Editing an antibody Fv against a DUF427 domain-containing protein

The target is a DUF427 domain-containing protein: MPKAIWNGAVLAESDKCEIVENNYYFPPDAIKREFFKDSSTHTTCGWKGVASYYSVEVDGQVNKDAAWYYPTPKDAAKNIAGYIAFWKGVKVEA

The starting Fv, numbered sequentially along each chain, is: VH: EVQLVESGGGLVQPGGSLRLSCAASGFTVYTSWIHWVRQAPGKGLEWVARINPRLSDIRYADSVKGRFTISADTSKNTAYLQMNSLRAEDTAVYYCAKNSPYTGGIFADVWGQGTLVTVSS VL: DIQMTQSPSSLSASVGDRVTITCRASQDISDNYANYLAWYQQKPGKAPKLLIYWADDLQSGVPSRFSGSGSGTDFTLTISSLQPEDFATYYCQQVLEDPYTFGQGTKVEIK

The two are predicted to dock like this:
């Protein structure tokens, strides 16, 4: 079962991830919300749309913008609407 | 405020031992990655070792493996580098550093002032 | 081990010049779009100071004239308008895998 791990904490765990461009996108109900903080950072992907970000906080340590999601993706990416992917030192174990 | 202070450097003969201390304040060593990085006189930086006490994560550079031991005393909020079988090439300023939470926990943003270790006959 | 090679080893420039320093990794130091590279500044007798992390993210309190770019194996530190306080030695470091190797350093001298 895929897990996202950072700083010794399991941030997300699900067997219902979507895999897009080799990234595990976790369902919104699979993340442990207490570790996630809102961010004002946005980026644009040409075919997926506008990404929003979360920062991740574990034990007072913050990993800025370590998670992204597409709240209103373009049609080609609607299967990951609201799903969360990770980078910047967050390890995904299958 | 976050601070690291190294101590324990000095002059030692080849084959000797020293123990360096890295006293931390403003954060908890137990949940942190602490690194030792050294710099020989007039030379560049060389990573030596790391520890995260909570995760039991300890790693060494090959150049010191088997001779150096990194440890922590979480009750004193202090990390240590026990250096045994010292060689002339171990002569350096030794820095301790910690990873910043705001840099993803893997980039060292707080460094101590360094402590000089001289290994000479 | 991942080797980090900096170029040039030293340079001399005037206040106001644009300065670039390059760093090449012996293998790809990216994972999942993130580049595991830091830039440090070190002045004589002082500890290194983190400037840039994740290859292009500016550390808090570092002047905006510093920037990082690059991906994969090739990275650049740029100082857009060199100031007198910028004379120092600059190091890149990879943090993808231990040992966390540094480049050999680039000494920047102000004319």
């Amino acid at each position: 079962m895929p897990k996202a791990i950072w700083n010794g904490a399991v941030l997300a765990e699900s067997d219902k991830c979507e895999i897009v461009e080799n990234n595990y996108y976790f369902p919104p109900d699979a993340i442990k919300r207490e570790f996630f903080k809102d961010s004002s950072t946005h980026t644009t992907c040409g075919w997926k749309g506008v990404a929003s970000y979360y920062s991740v906080e574990v034990d007072g340590q913050v990993n800025k913008d370590a998670a992204w999601y597409y709240p209103t993706p373009k049609d080609a990416a609607k299967n990951i609407a609201g799903y969360i992917a990770f980078w910047k030192g967050v390890k995904v174990e299958a | 405020e976050v601070q690291l202070v190294e101590s324990g450097g000095g002059l030692v003969q080849p084959g000797g031992s020293l123990r360096l201390s890295c006293a931390a304040s403003g954060f908890t060593v137990y949940t942190s990655w602490i690194h030792w990085v050294r710099q020989a006189p007039g030379k560049g930086l060389e990573w030596v070792a790391r520890i995260n006490p909570r995760l039991s994560d300890i790693r060494y550079a090959d150049s010191v493996k088997g001779r150096f031991t990194i440890s922590a005393d979480t009750s004193k909020n202090t990390a240590y580098l026990q250096m045994n079988s010292l060689r002339a090439e171990d002569t350096a300023v030794y820095y301790c550093a910690k990873n910043s939470p705001y840099t993803g926990g893997i980039f060292a943003d707080v460094w101590g002032q360094g402590t000089l270790v001289t290994v000479s006959s | 081990d991942i080797q980090m090679t900096q170029s040039p080893s030293s340079l001399s420039a005037s206040v106001g010049d644009r300065v670039t320093i390059t760093c090449r990794a012996s293998q790809d130091i990216s994972d999942n779009y993130a580049n595991y590279l830091a830039w440090y500044q070190q002045k004589p007798g002082k500890a290194p100071k983190l400037l840039i992390y994740w290859a292009d993210d500016l550390q808090s309190g570092v002047p905006s004239r510093f920037s990082g770019s690059g991906s994969g194996t090739d990275f650049t530190l740029t100082i857009s308008s060199l100031q007198p306080e910028d004379f120092a030695t600059y190091y890149c470091q990879q943090v993808l895998e231990d040992p966390y190797t540094f480049g050999q350093g680039t000494k920047v001298e102000i004319k």

All structures and outcomes here are computed predictions, untested by experiment.

Mutant 1. Heavy-chain R54T and G104L are predicted to make the binder far less sticky toward the target than the starting design, our first template. In the template, R54 hydrogen-bonds to target N7 and forms a salt bridge with target D59, while the G104 backbone hydrogen-bonds to target W6. The mutant has no reliable pose. Threonine gives up the charge, and leucine may not fit where glycine does, so either edit could be responsible. Neither is kept.

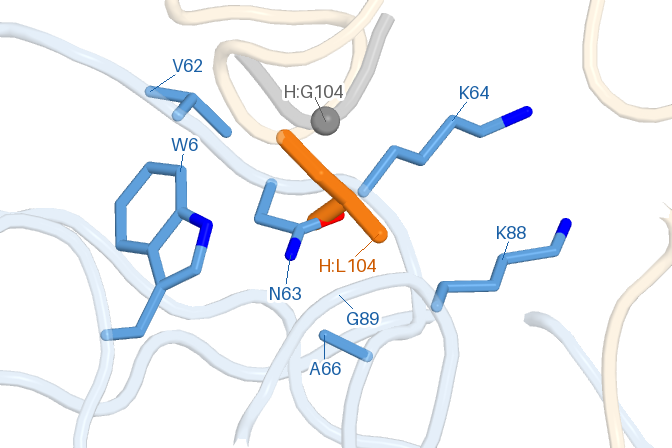
Heavy-chain G104L is overlaid on the template's pose, with the old residue gray, the new one orange, and target residues including W6, V62 and N63 blue. The close-ups each come from a single predicted structure, whose polar contacts are dashed; the description keeps to bonds found in a majority of the models.

Mutant 2. For heavy-chain N52K and P101K, the predicted binding outlook is strongly positive. N52 has no stable partner, whereas K52 hydrogen-bonds to target N7 and pairs with the negative charge of target D59. P101 rests against target Q61; K101 lies against target G60 and V62 and makes a backbone hydrogen bond with V62. Heavy-chain T31 and L55 gain contacts with target D59 and G8, respectively, although heavy-chain R54 loses its bond to the N7 side chain. Long, positive side chains plausibly suit this acidic patch, but their contributions cannot be separated here. This mutant becomes the template.

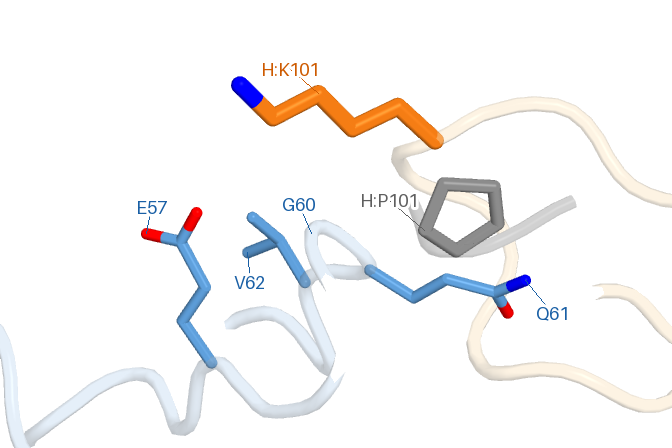
Heavy-chain P101K is shown with target E57, G60, Q61 and V62.

Mutant 3. With heavy-chain S32R and Y102D, computed binding strength seems lower than for the template. R32 settles against target Q61, which serine only grazes. However, D102 only brushes target V62 and K64, where tyrosine packs against V62, and heavy-chain K52 loses its salt bridge to target D59. A short, charged side chain is probably a poor partner for nonpolar valine. The template stays.

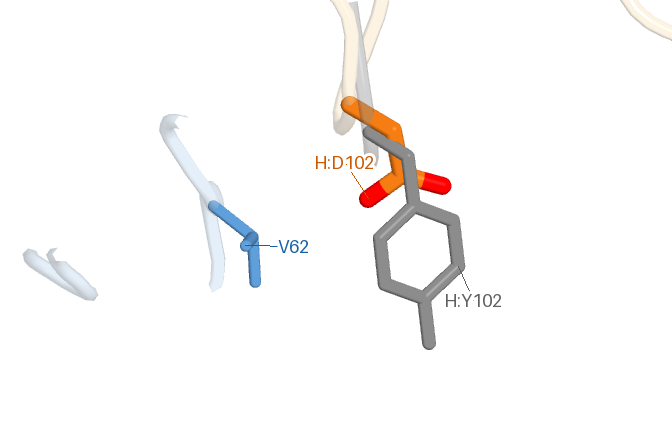
Heavy-chain Y102D is shown beside target V62.

Mutant 4. If the binder takes on heavy-chain L55N and N99W, its complex is expected to form far less readily. L55 sits against target G8, while N55 only skims N7 and G8. N99 hydrogen-bonds to target Q61, but W99 finds no lasting contact. Heavy-chain R54 also loses its bond to the target N7 backbone. The pair may trade useful nonpolar packing and a compact polar partner for poorer matches. Both edits are dropped.

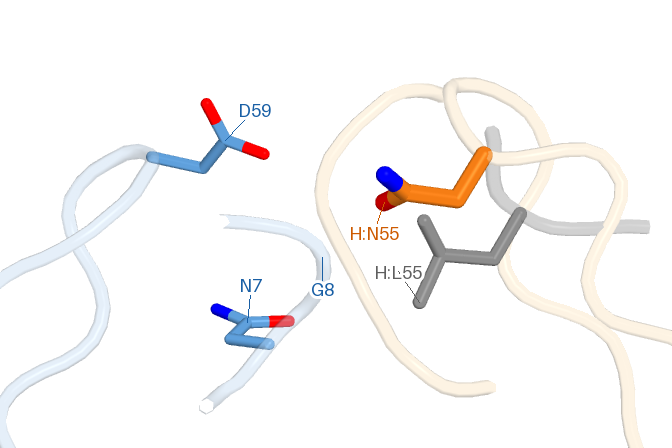
Heavy-chain L55N is shown with target N7, G8 and D59.

Mutant 5. Heavy-chain L55I and light-chain W54V render the modelled binder much less sticky. In the template, L55 contacts target G8 and W54 lies against target K88; the mutant cannot be placed with confidence. Valine lacks the broad aromatic face that tryptophan offers a lysine, a plausible cause, though isoleucine's different branching could also matter. The template is unchanged.

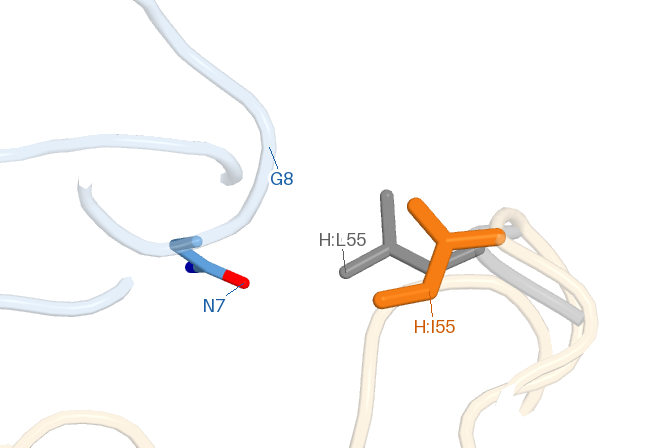
Heavy-chain L55I is overlaid on the template's pose beside target N7 and G8.

Mutant 6. For heavy-chain Y102R and G104P, the computed binding outlook is strongly negative. Y102 packs against target V62, and G104 lightly touches target W6, V62 and N63. No dependable pose emerges after the edits. Proline may distort a loop that needs glycine's flexibility, and arginine may cover valine less well than a ring does. Neither edit carries forward.

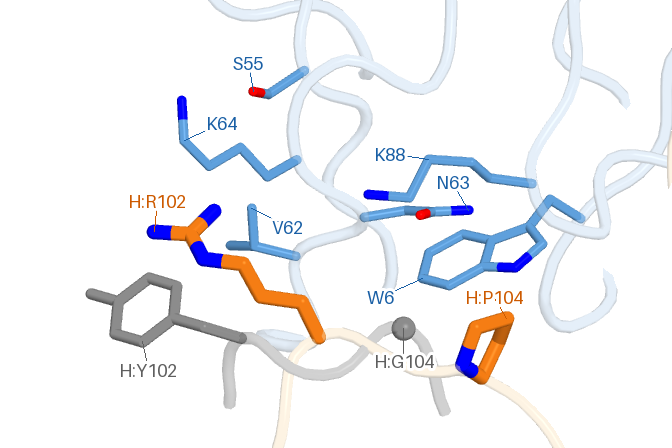
Heavy-chain G104P and Y102R are shown with target residues including W6, V62, N63 and K64.

Mutant 7. With heavy-chain L55I and light-chain Y36I, predicted binding strength falls below the template's. I55 still contacts target G8, and heavy-chain K52 gains a bond to the target N7 backbone. Y36 both packs against target G89 and hydrogen-bonds to its backbone, whereas I36, shorter and without a hydroxyl, makes no steady contact. That loss is the likelier cause. Since I55 permits a pose here, suspicion in mutant 5 shifts toward light-chain W54V. The template stays.

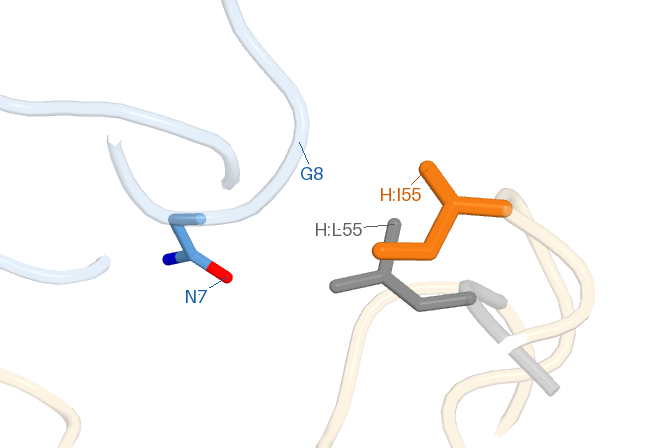
Heavy-chain L55I is shown with target N7 and G8.

Mutant 8. If the binder undergoes heavy-chain S56G and light-chain Y33N, its complex is predicted to form more readily. Neither S56 nor G56 holds a target contact. Y33 packs against target W87, while the smaller N33 only grazes target N23 and W87. The contacts do not explain the gain, and neither edit can take sole credit. Both enter the template.

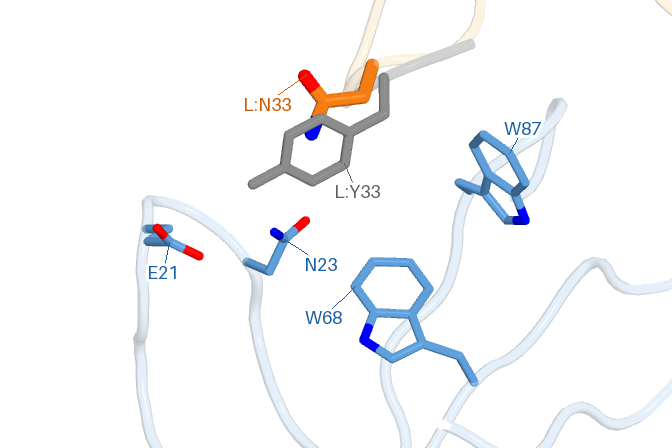
Light-chain Y33N is shown with target E21, N23, W68 and W87.

Mutant 9. Heavy-chain L55F and light-chain W54A are expected to leave the binder far less sticky. The template's L55 rests on target N7 and G8, and W54 on target K88, but the mutant has no trustworthy pose. As in mutant 5, removing the tryptophan may strip support from K88, although the bulkier phenylalanine could also crowd the target loop. Both edits are discarded.

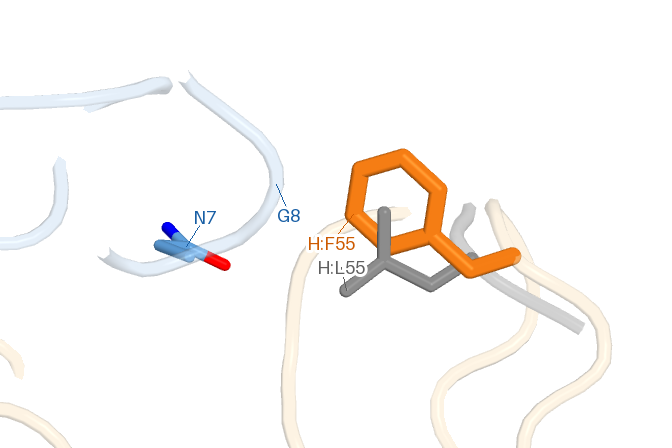
Heavy-chain L55F is overlaid on the template's pose beside target N7 and G8.

Mutant 10. For heavy-chain Y102L and T103I, the modelled binding outlook is negative. L102 packs against target V62 as tyrosine does, and I103, like threonine, hardly touches it. These unchanged contacts leave the decline unexplained, though it hints that nonpolar character alone is not enough here. The template stays.

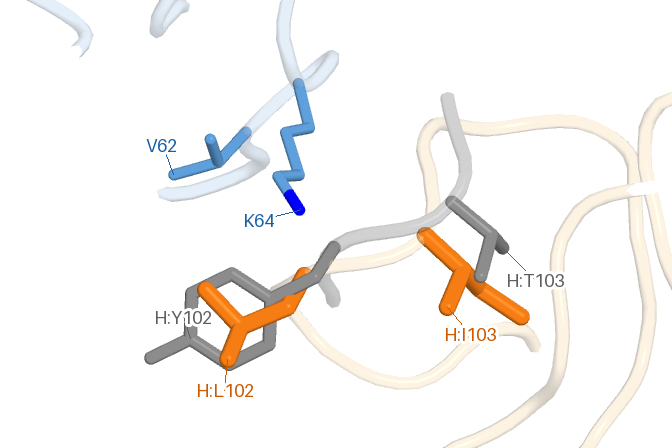
Heavy-chain Y102L and T103I are shown with target V62 and K64.

Mutant 11. With heavy-chain K52N and N99D, computed binding strength seems far lower than for the template. The hydrogen bonds from K52 to target N7 and from N99 to target Q61 both fade to glancing contacts. Asparagine at 52 probably lacks the reach, while aspartate at 99 loses the amide donor and adds negative charge to a surface facing target D59. Neither edit is kept.

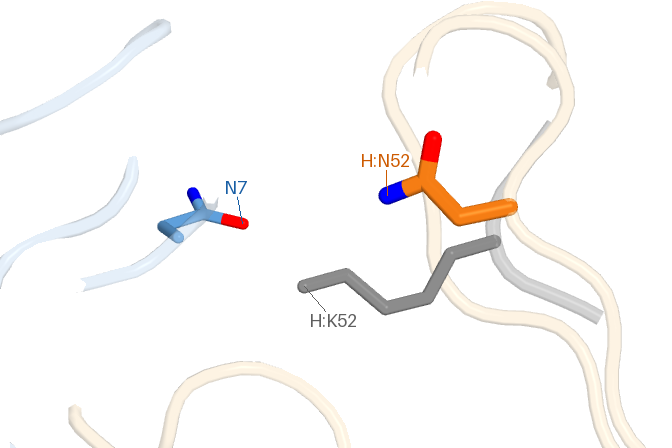
Heavy-chain K52N is shown beside target N7.

Mutant 12. If the binder undergoes light-chain D57E, its complex is predicted to form much less readily. Both aspartate and glutamate form a salt bridge with target K88, so the contacts do not account for the drop. Because this edit stands alone and preserves charge, we can infer that side-chain length or geometry matters. The template retains D57.

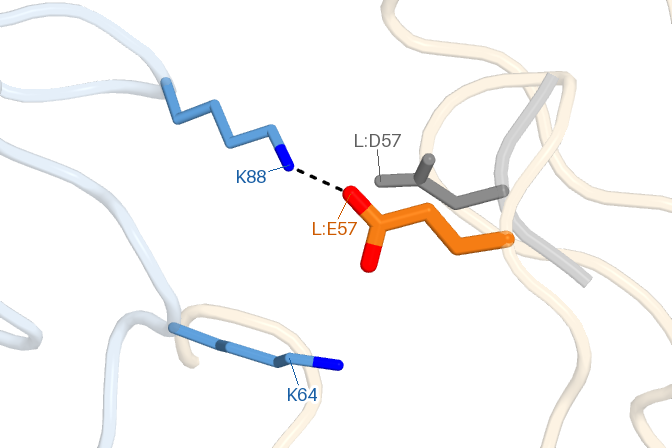
Light-chain D57E is shown with target K64 and K88.

Mutant 13. Heavy-chain R54K and light-chain D57I make the binder far less sticky in the prediction. K54 keeps the salt bridge to target D59 but loses arginine's packing there and its bond to the target N7 backbone. Uncharged I57 scarcely reaches target K88, ending that salt bridge. A new hydrogen bond from heavy-chain W33 to target N7 apparently cannot offset these losses. The template is unchanged.

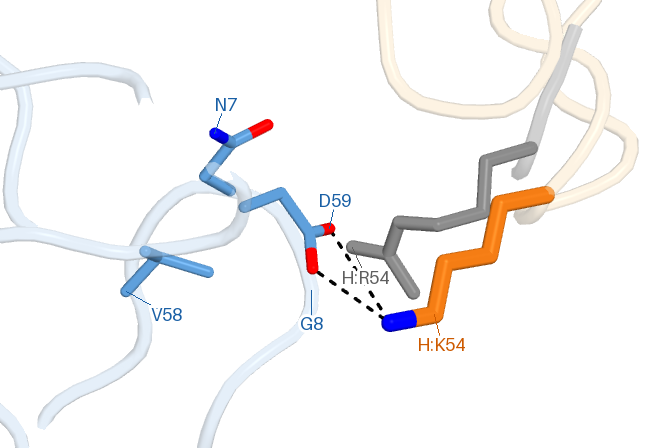
Heavy-chain R54K is shown with target N7, G8, V58 and D59.

Mutant 14. For light-chain D31Y, the predicted binding outlook is positive. D31 forms a salt bridge with target K91; Y31 instead packs against that lysine and hydrogen-bonds to the target V92 backbone. This may be worth more than a charge pair competing with water. Other contacts shift too: target N7 takes a hydrogen bond from heavy-chain R54 in place of K52, and target N23 bonds to light-chain N33 in place of N32. Heavy-chain W33 gains packing with target Q61, while heavy-chain L55 loses it with target G8. The edit joins the template.

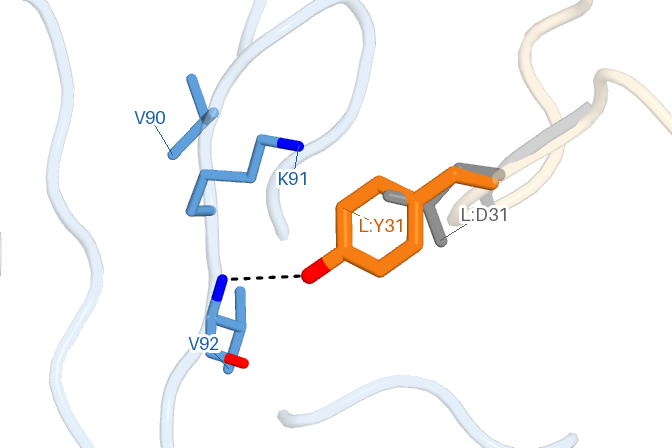
Light-chain D31Y is shown with target V90, K91 and V92.

Mutant 15. With heavy-chain K101P and light-chain Y31D, modelled binding strength is far below the template's. P101 keeps the backbone bond to target V62, and D31 trades tyrosine's contacts for the earlier salt bridge to target K91. Heavy-chain K52 and light-chain N32 gain bonds to target N7 and F86, respectively, but heavy-chain W33, R54 and Y102 lose contacts with target Q61, N7 and K64. The drop exceeds the gain in mutant 14, suggesting that K101 also contributes, perhaps through loop shape. Neither reversal is kept.

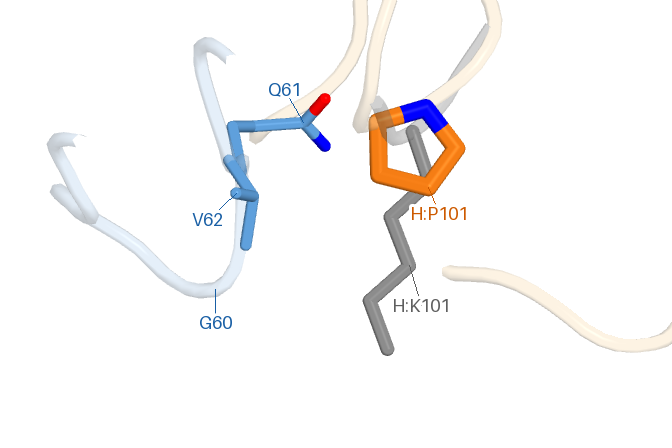
Heavy-chain K101P is shown with target G60, Q61 and V62.

The best design is mutant 14, which has a confidently modelled interface and is predicted to bind far better than the start. It carries heavy-chain N52K, S56G and P101K with light-chain D31Y and Y33N.

Its sequence is: VH: EVQLVESGGGLVQPGGSLRLSCAASGFTVYTSWIHWVRQAPGKGLEWVARIKPRLGDIRYADSVKGRFTISADTSKNTAYLQMNSLRAEDTAVYYCAKNSKYTGGIFADVWGQGTLVTVSS VL: DIQMTQSPSSLSASVGDRVTITCRASQDISYNNANYLAWYQQKPGKAPKLLIYWADDLQSGVPSRFSGSGSGTDFTLTISSLQPEDFATYYCQQVLEDPYTFGQGTKVEIK

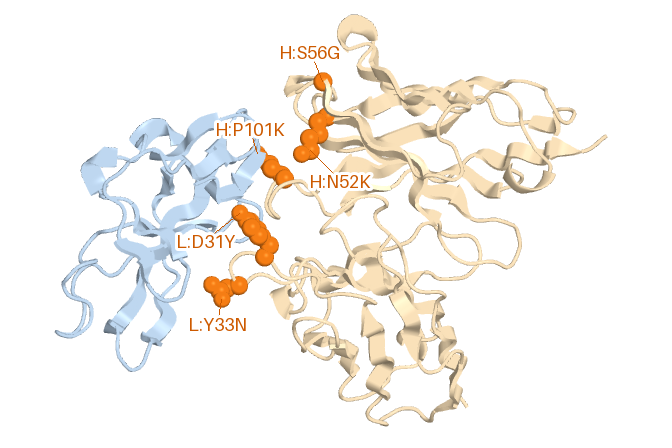
The whole final complex is shown with the target pale blue, the binder pale orange, and side chains that differ from the start as orange spheres.

On the heavy chain, the predictions favor long, positive side chains facing target N7 and D59: arginine at 54, supported by lysine at 52, with leucine at 55 for packing. Along target Q61 to K64, they favor tryptophan at 33, an amide at 99, and lysine and tyrosine at 101 and 102, whose backbones bond to the target's. Glycine appears to suit 104, beside target W6.

On the light chain, they favor tryptophan at 54 and aspartate at 57 around target K88. Tyrosines at 36 and 31 combine packing with hydrogen bonds to the target backbone at G89 and V92, and asparagine at 33 meets target N23.

The predictions argue against shrinking the light-chain aromatics at 36 and 54, replacing heavy-chain Y102 or G104, and assuming that equal charge makes residues interchangeable. Only light-chain D31Y and D57E are tested alone, so the other preferences are inferences from paired edits and modelled contacts.